The target was a DUF2283 domain-containing protein from Microbacterium. Its binding site spread across beta strands and neighboring loops, where hydrophobic side chains lay among acidic ones.

Target sequence: MRLTYDPEVDAAYMMLVDAIAPGQARHQVEVPHNDGIAGQFILDFTEEGKLLGLEILFASDTLPASVLAAAEPLQ

The starting binder was this nanobody: EVQLVESGGGLVQPGGSLTLSCAASGFTFSRNVIAWYRQAPGKKRELVAYITPGGNAFYMKSVKGRFTISRDNAKNSVYLQMNSLRAEDTAVYYCAAFNRLLRFNYWGQGTLVTVSS

Backbone model:
């Protein structure tokens, strides 16, 4: 599992697998907004419905500071 | 060539309204998170609002209830309706398109909004 963080747009990506090939992510599911939670989450799935990773918006308001500090820089 | 072009900035009195537009070209607009950021003089750039590919909108606390982000995929455009403007909303407003899975960020040149008596 790999977490990357882009401070330029304040968004992170949690990758559950070691790599995601082009075209492997076939379905997106957006998590409905919940009051009291700043973040927005977009889940990426394979055609078969397996979770590959998620995009985390408002990452600095969503993730603990220690988690962000451990994230890999954008590549 | 990828372009994001902001428009609609200007001078407005406190309590007034403006609509900012962001026109996109050179990429598939409908699959990206589009966001508005702003930078006031002497301050760091801050996120104002996101709109997701599915049309879900998010706002920073200081603008929630006053600003509305919307998208028109047929026109490759995103709008920021700004109501009940305050002096602290004075900033250069930037449109950005990004996708963290595909690992790209695109930015516009910015449009100035001044809220002053």
């Amino acid at each position: 599992m790999r977490l990357t963080y882009d401070p330029e747009v304040d968004a992170a990506y949690m990758m559950l697998v070691d790599a995601i090939a082009p075209g492997q992510a076939r379905h997106q599911v957006e998590v409905p907004h919940n009051d009291g939670i700043a973040g927005q989450f977009i889940l990426d799935f394979t055609e078969e419905g397996k979770l590959l990773g998620l995009e985390i918006l408002f990452a600095s308001d969503t993730l603990p500071a220690s988690v962000l500090a451990a994230a890999e820089p954008l590549q | 060539e990828v372009q994001l072009v902001e428009s609609g900035g200007g001078l407005v009195q406190p309590g007034g309204s403006l609509t900012l537009s962001c026109a996109a070209s050179g990429f598939t607009f409908s699959r990206n998170v589009i966001a508005w950021y702003r930078q006031a003089p002497g301050k760091k750039r801050e996120l104002v609002a996101y709109i997701t590919p599915g049309g879900n909108a998010f706002y920073m606390k200081s603008v929630k209830g006053r600003f509305t982000i919307s998208r028109d995929n047929a026109k490759n455009s995103v709008y920021l309706q700004m109501n009940s403007l305050r002096a602290e909303d004075t900033a250069v407003y930037y449109c950005a398109a990004f996708n963290r899975l595909l690992r790209f960020n695109y930015w516009g040149q910015g449009t100035l909004v001044t809220v002053s008596s």

None of these binders was made or tested, so all structures and binding effects are predictions. Positions are counted sequentially along each chain, without an antibody numbering scheme.

Round 1 changed the binder's G to H at position 54, F to S at position 58 and F to T at position 98. Carrying these, it was predicted to bind worse than the start. In the CDR2 loop, G54's backbone had hydrogen-bonded to target E30, and F58 had rested against target H33, A38, Q40 and the target's own F58. In CDR3, F98 had covered target V9, A11 and L57. The variant had no reliable pose, though losing both rings plausibly cost hydrophobic contact.

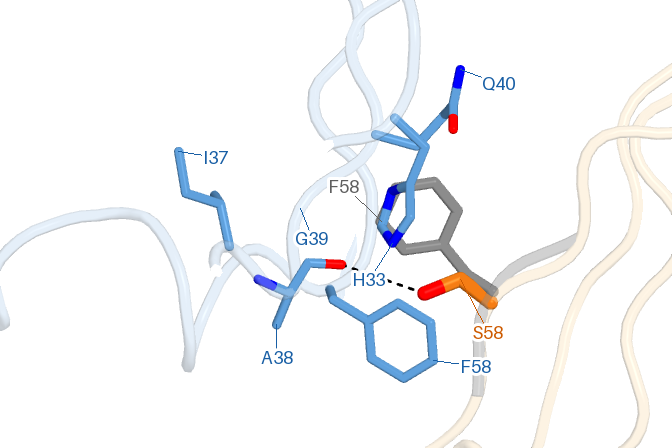
F to S at position 58 near target H33, Q40 and F58, with the old side chain gray, the new one orange and target residues blue. These views use one predicted model apiece and draw its polar contacts as dashes; a bond that most other predictions lack is treated as absent in the text.

Round 2 tried F to L at position 98 and L to S at position 102. Under these substitutions, predicted binding was about the same, and neither was kept. The smaller L98 reached only target V9, while S102 grazed target D6 and L74, where leucine had made no lasting contact. Binder R100 also lost some packing and its backbone hydrogen bond to target E55. The contacts don't explain why these losses were tolerated.

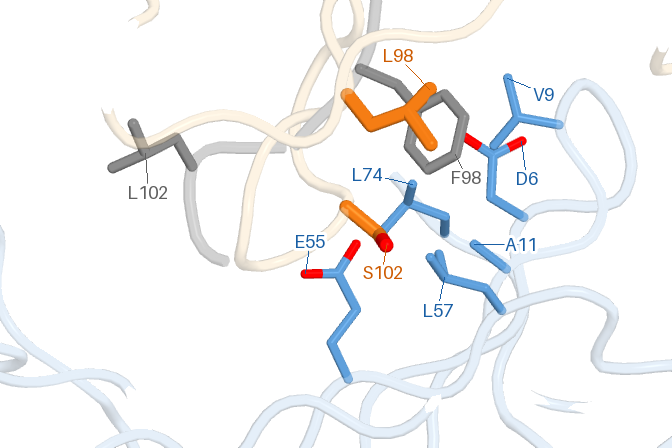
F to L at position 98 and L to S at position 102, with target D6, V9 and L74.

Round 3, with Y to G at position 59 and R to Y at positions 100 and 103, seemed to hurt modelled binding. In CDR3, R100 had lain against target D6, A11, Y13, E55 and L74, and R103 near the like-charged target R2. Binder Y59 had no regular partner, though glycine there may have loosened CDR2. The new contacts were uncertain.

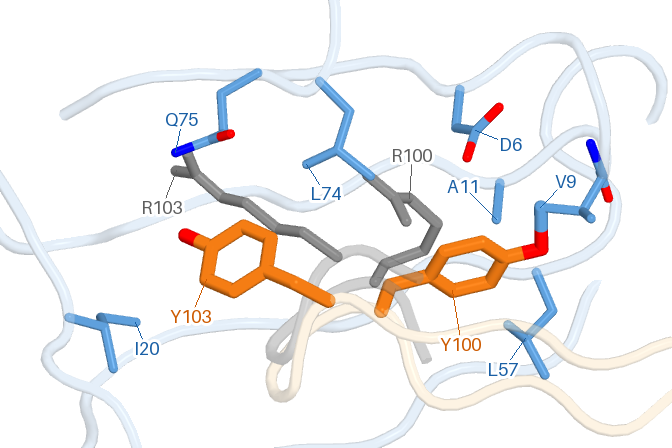
R to Y at positions 100 and 103, with target D6, A11 and L74.

Round 4 combined F to M at position 98, R to N at position 100 and N to Y at position 105, producing looser predicted binding than the start. No dependable pose emerged. All three were CDR3 contact residues, with N105 hydrogen-bonding to target D6 and E8, so any could have mattered.

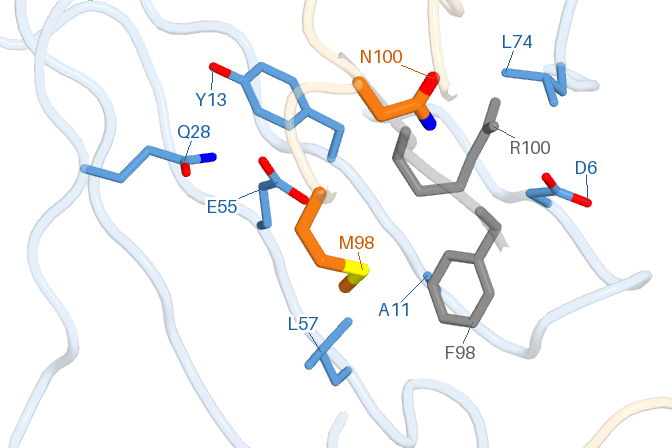
R to N at position 100 and F to M at position 98, with target A11, Y13 and L57.

In round 5, T to I at position 52 and N to M at position 99 were predicted to disfavor binding. T52 in CDR2 had hydrogen-bonded to target E30, while N99 only brushed target E55. Isoleucine lacks threonine's hydroxyl, a possible cause, although the variant could not be placed with confidence.

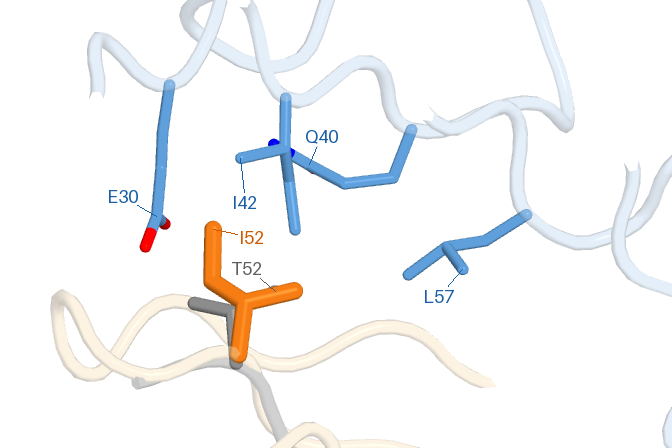
T to I at position 52, laid onto the earlier pose, with target E30, Q40 and I42.

Round 6 brought T to N at position 52, G to M at position 54 and R to E at position 100. The computed interaction suffered, and its geometry was unclear. The first two substitutions altered partners of target E30, and the third may have introduced repulsion from target D6 and E55.

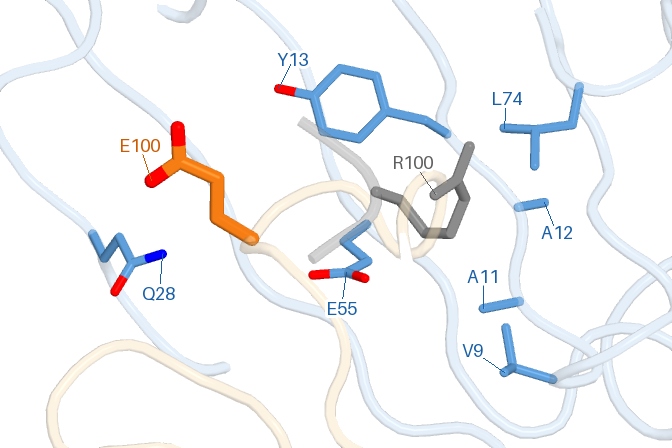
R to E at position 100, laid onto the earlier pose, with target A11, Y13 and E55.

Carrying T to W at position 52, N to R at position 56 and F to L at position 98, the round 7 binder was impaired in predicted binding. T52 and N56 had both hydrogen-bonded to target E30. Much bulkier replacements may not have fitted there, but no trustworthy pose was available to confirm it.

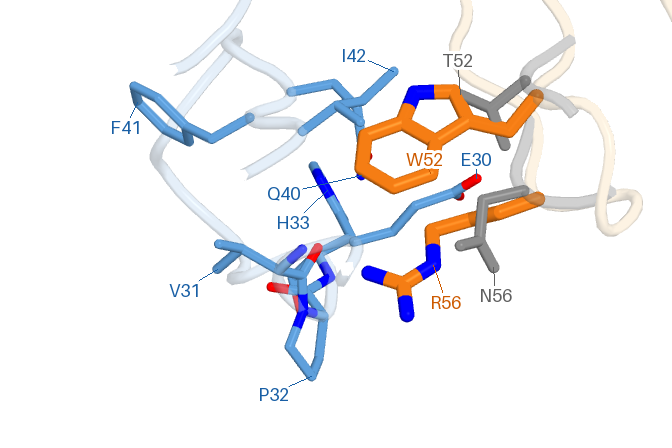
T to W at position 52 and N to R at position 56, laid onto the earlier pose, with target E30, H33 and Q40.

Under round 8's Y to F at position 50, Y to L at position 59 and R to K at position 100, modelled binding was worse, with no settled pose. Y50 in CDR2 had leaned on target L57 and F58. Preserving a ring at 50 and a positive charge at 100 was not enough in this combination, for reasons the contacts left open.

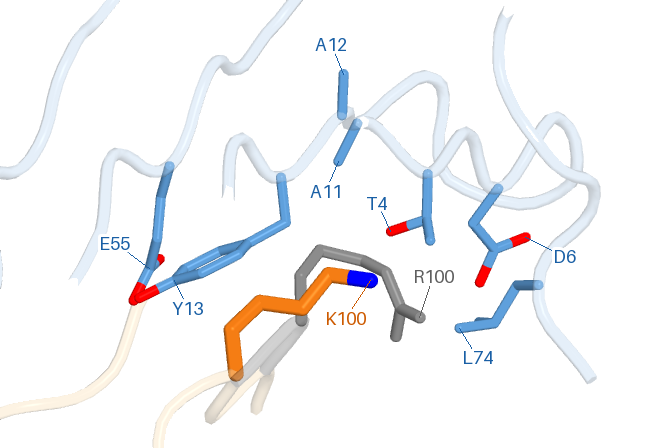
R to K at position 100, with target D6, Y13 and E55.

Round 9 paired F to R at position 98 with N to R at position 99, which appeared to hurt predicted binding. The new arrangement was unresolved. Despite the site's acidity, F98 had faced nonpolar target V9, A11 and L57, where burying a charge would probably be costly.

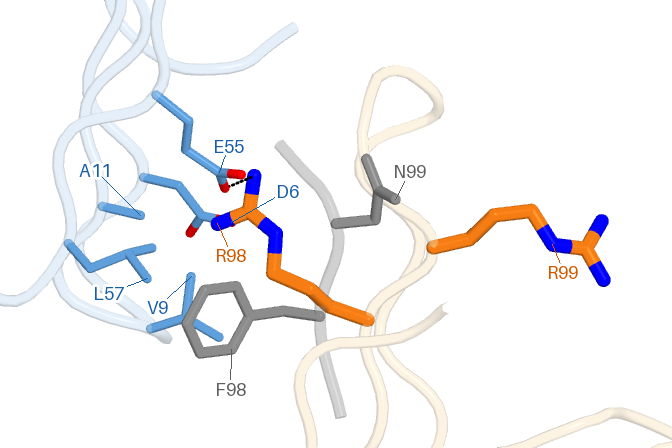
F to R at position 98 and N to R at position 99, with target V9, E55 and L57.

In round 10, T to R at position 52, N to M at position 56 and F to A at position 98 produced looser computed binding. The variant could not be positioned reliably. It had given up the short polar side chains facing target E30 and the ring over target V9, either a plausible loss.

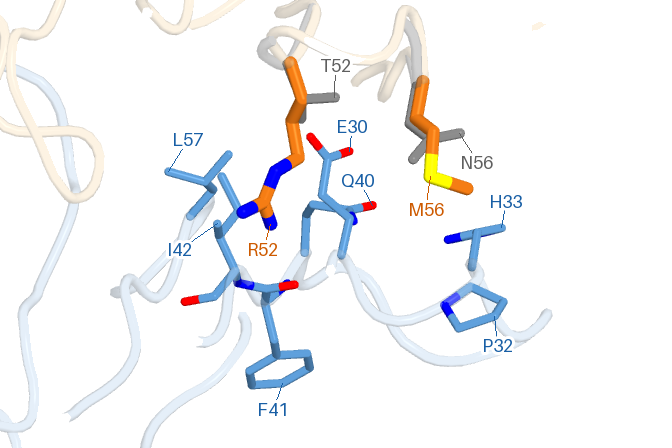
T to R at position 52 and N to M at position 56, laid onto the earlier pose, with target E30 and Q40.

Applied to the start, still the best design so far, round 11's T to K at position 52 and F to S at position 98 disfavored predicted binding. Lysine could in principle pair with target E30, but no convincing pose showed it, and small, polar serine seemed a poor replacement for a ring against hydrophobic residues.

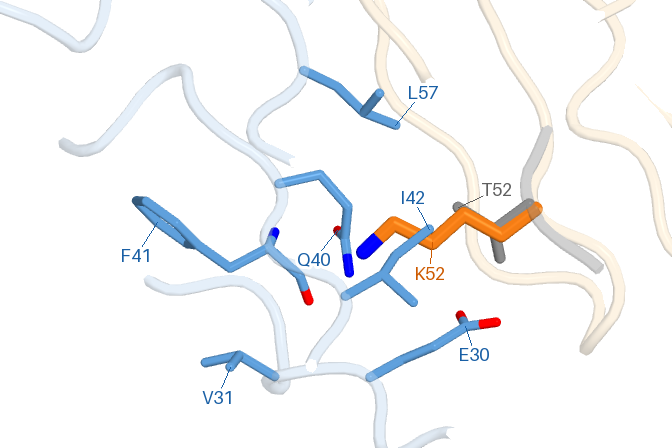
T to K at position 52, laid onto the earlier pose, with target E30, Q40 and I42.

Round 12 made R to N at position 31, L to R at position 101 and R to A at position 103. The predicted interaction benefited, and this became the best design so far. In CDR3, L101 had touched target Y13 and I20. Arginine's long chain kept both, reached target A25 and formed a salt bridge with target D44. A103 only skimmed target L74 and Q75, but removed a positive charge near target R2. Either change could have outweighed the lost hydrogen bond from binder N105 to target E8. Position 31 in CDR1 had no consistent contact before or after.

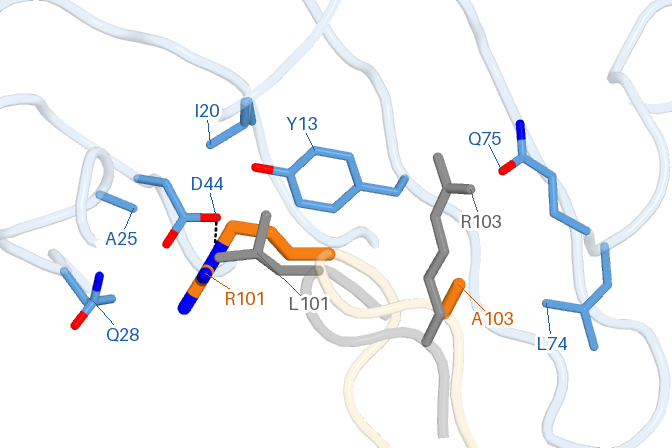
L to R at position 101 and R to A at position 103, with target Y13, I20, D44 and L74.

Carrying V to I at position 33, F to N at position 58 and R to L at position 100, the round 13 binder was predicted to bind worse than the round 12 design. I33 in CDR1 added target I42 to valine's contact with target L57. N58 lost target H33 but hydrogen-bonded to the backbone of target A38. L100 held only target A11 and Y13, giving up contacts that included the backbone bond to target E55 and a salt bridge arginine had by then formed with target D6. The cost could not be assigned to one substitution.

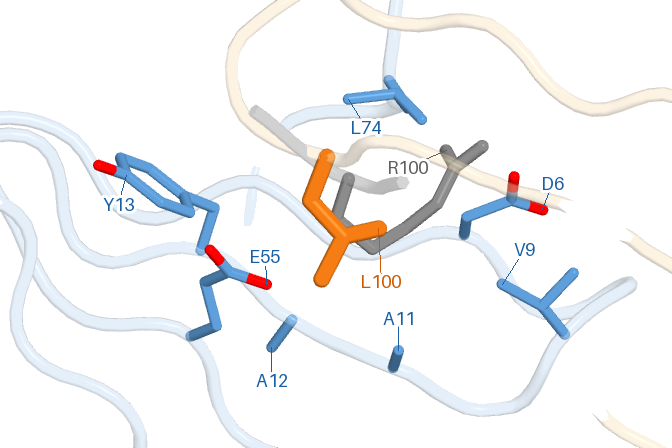
R to L at position 100, with target D6, A11, Y13 and E55.

Under round 14's G to Y at position 54, G to N at position 55 and F to K at position 98, computed binding was far worse, leaving no credible pose. Both glycines had sat by target E30 and may have allowed a tight turn in CDR2, while lysine brought a charge to a position facing hydrophobic residues.

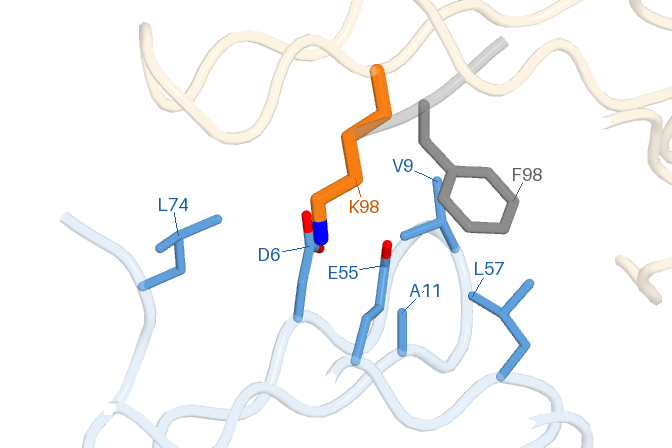
F to K at position 98, with target V9, A11 and L57.

Round 15, with T to S at position 52 and P to K at position 53, seemed to hurt predicted binding severely. T52 had contacted target E30 and I42, which P53 lightly touched. The new contacts were undetermined, but since serine retains a hydroxyl, the loss of threonine's methyl group or proline's rigidity may have mattered.

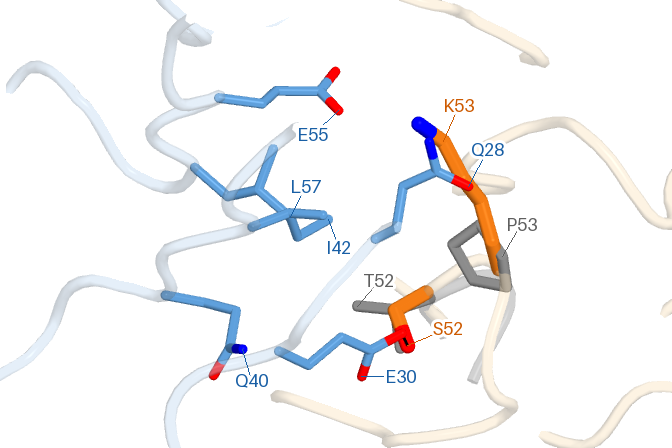
T to S at position 52 and P to K at position 53, with target E30 and I42.

In round 16, V to Y at position 33, G to H at position 54 and F to L at position 98 produced far looser modelled binding and no clear pose. Tyrosine may have crowded target L57, where valine had fitted, and histidine may have strained the turn beside target E30.

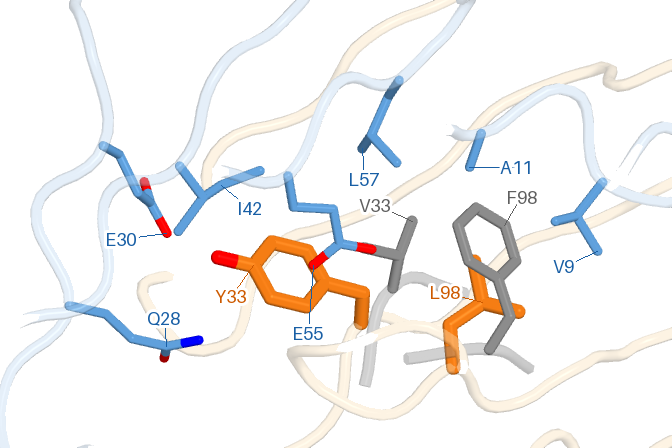
V to Y at position 33 and F to L at position 98, with target V9, I42 and L57.

Applied to the round 12 design, round 17's R to L at position 100 and N to V at position 105 strongly favored predicted binding, and both were kept. This time L100 nestled against target A11, A12, Y13, E55 and L74. The salt bridge to target D6 was gone, but the backbone bond to target E55 survived. V105 traded asparagine's hydrogen bond to target D6 for contact with target L74 while keeping target V9, and binder F98 gained target E55. A more continuous hydrophobic surface probably repaid the lost polar bonds. Since L100 also appeared in round 13, its value may have depended on the accompanying substitutions.

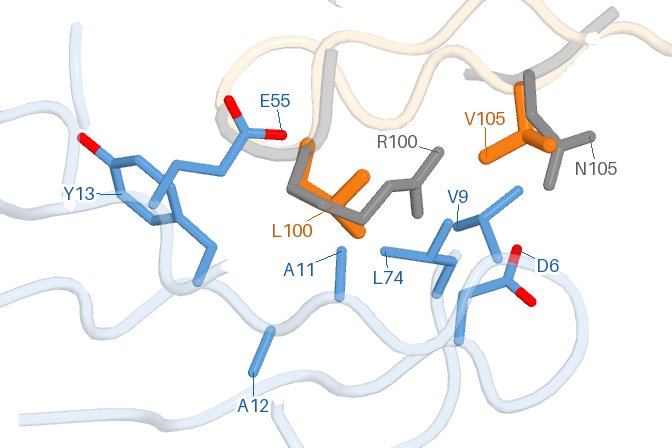
R to L at position 100 and N to V at position 105, with target V9, Y13, E55 and L74.

Round 18 tried A to V at position 96, F to L at position 98 and R to H at position 101. The predicted interaction suffered greatly relative to the round 17 design. Position 96 still just grazed target V9, L98 lost target A11, E55 and L57, and H101 made a hydrogen bond to target D44 in place of the salt bridge. Hydrogen bonds from binder Y50 to target Q40 and from L100's backbone to target E55 also vanished. Thinner packing and weaker charge pairing may both have contributed.

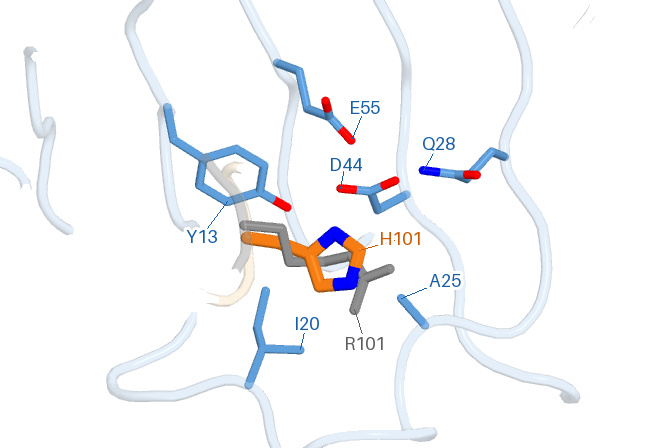
R to H at position 101, with target Y13, I20 and D44.

The best design overall came from round 17 and was predicted to bind far better than the start, with a confidently modelled interface. It carried N31, L100, R101, A103 and V105: EVQLVESGGGLVQPGGSLTLSCAASGFTFSNNVIAWYRQAPGKKRELVAYITPGGNAFYMKSVKGRFTISRDNAKNSVYLQMNSLRAEDTAVYYCAAFNLRLAFVYWGQGTLVTVSS

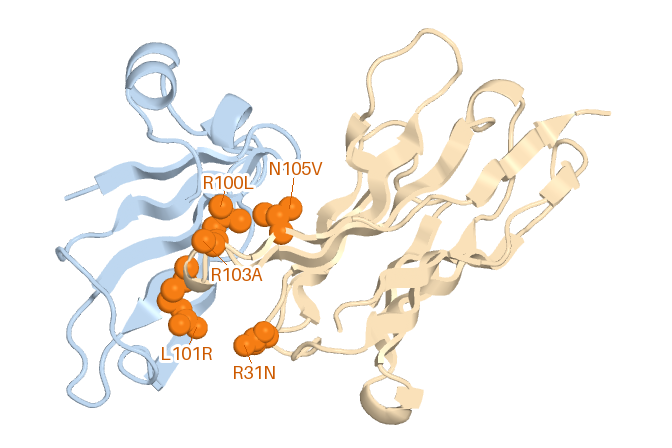
The final complex, with the target pale blue, the binder pale orange and side chains that differ from the start as orange spheres.

For this target, the predictions favored a CDR3 with a hydrophobic center and a positive charge at its edge. Binder F98, L100 and V105 covered the surface around target V9, A11, Y13, L57 and L74, while R101 reached target D44 and a neutral residue at 103 avoided a like charge near target R2. In CDR2, they favored compact T52, G54 and N56 hydrogen-bonding to target E30, with aromatic Y50 and F58 against the target's F58. Binder V33 and framework residues Y37, L47 and W107 extended the packing, and R45 paired with target E8.

Substitutions always came in groups, so preferences at single positions remain inferences. The predictions disfavored every combination that altered binder positions 52 to 56 or put a small, polar or charged residue at 98. Even on this acidic site, added positive charge was part of a predicted gain only at 101, where a long side chain could keep its packing and still reach an acidic partner.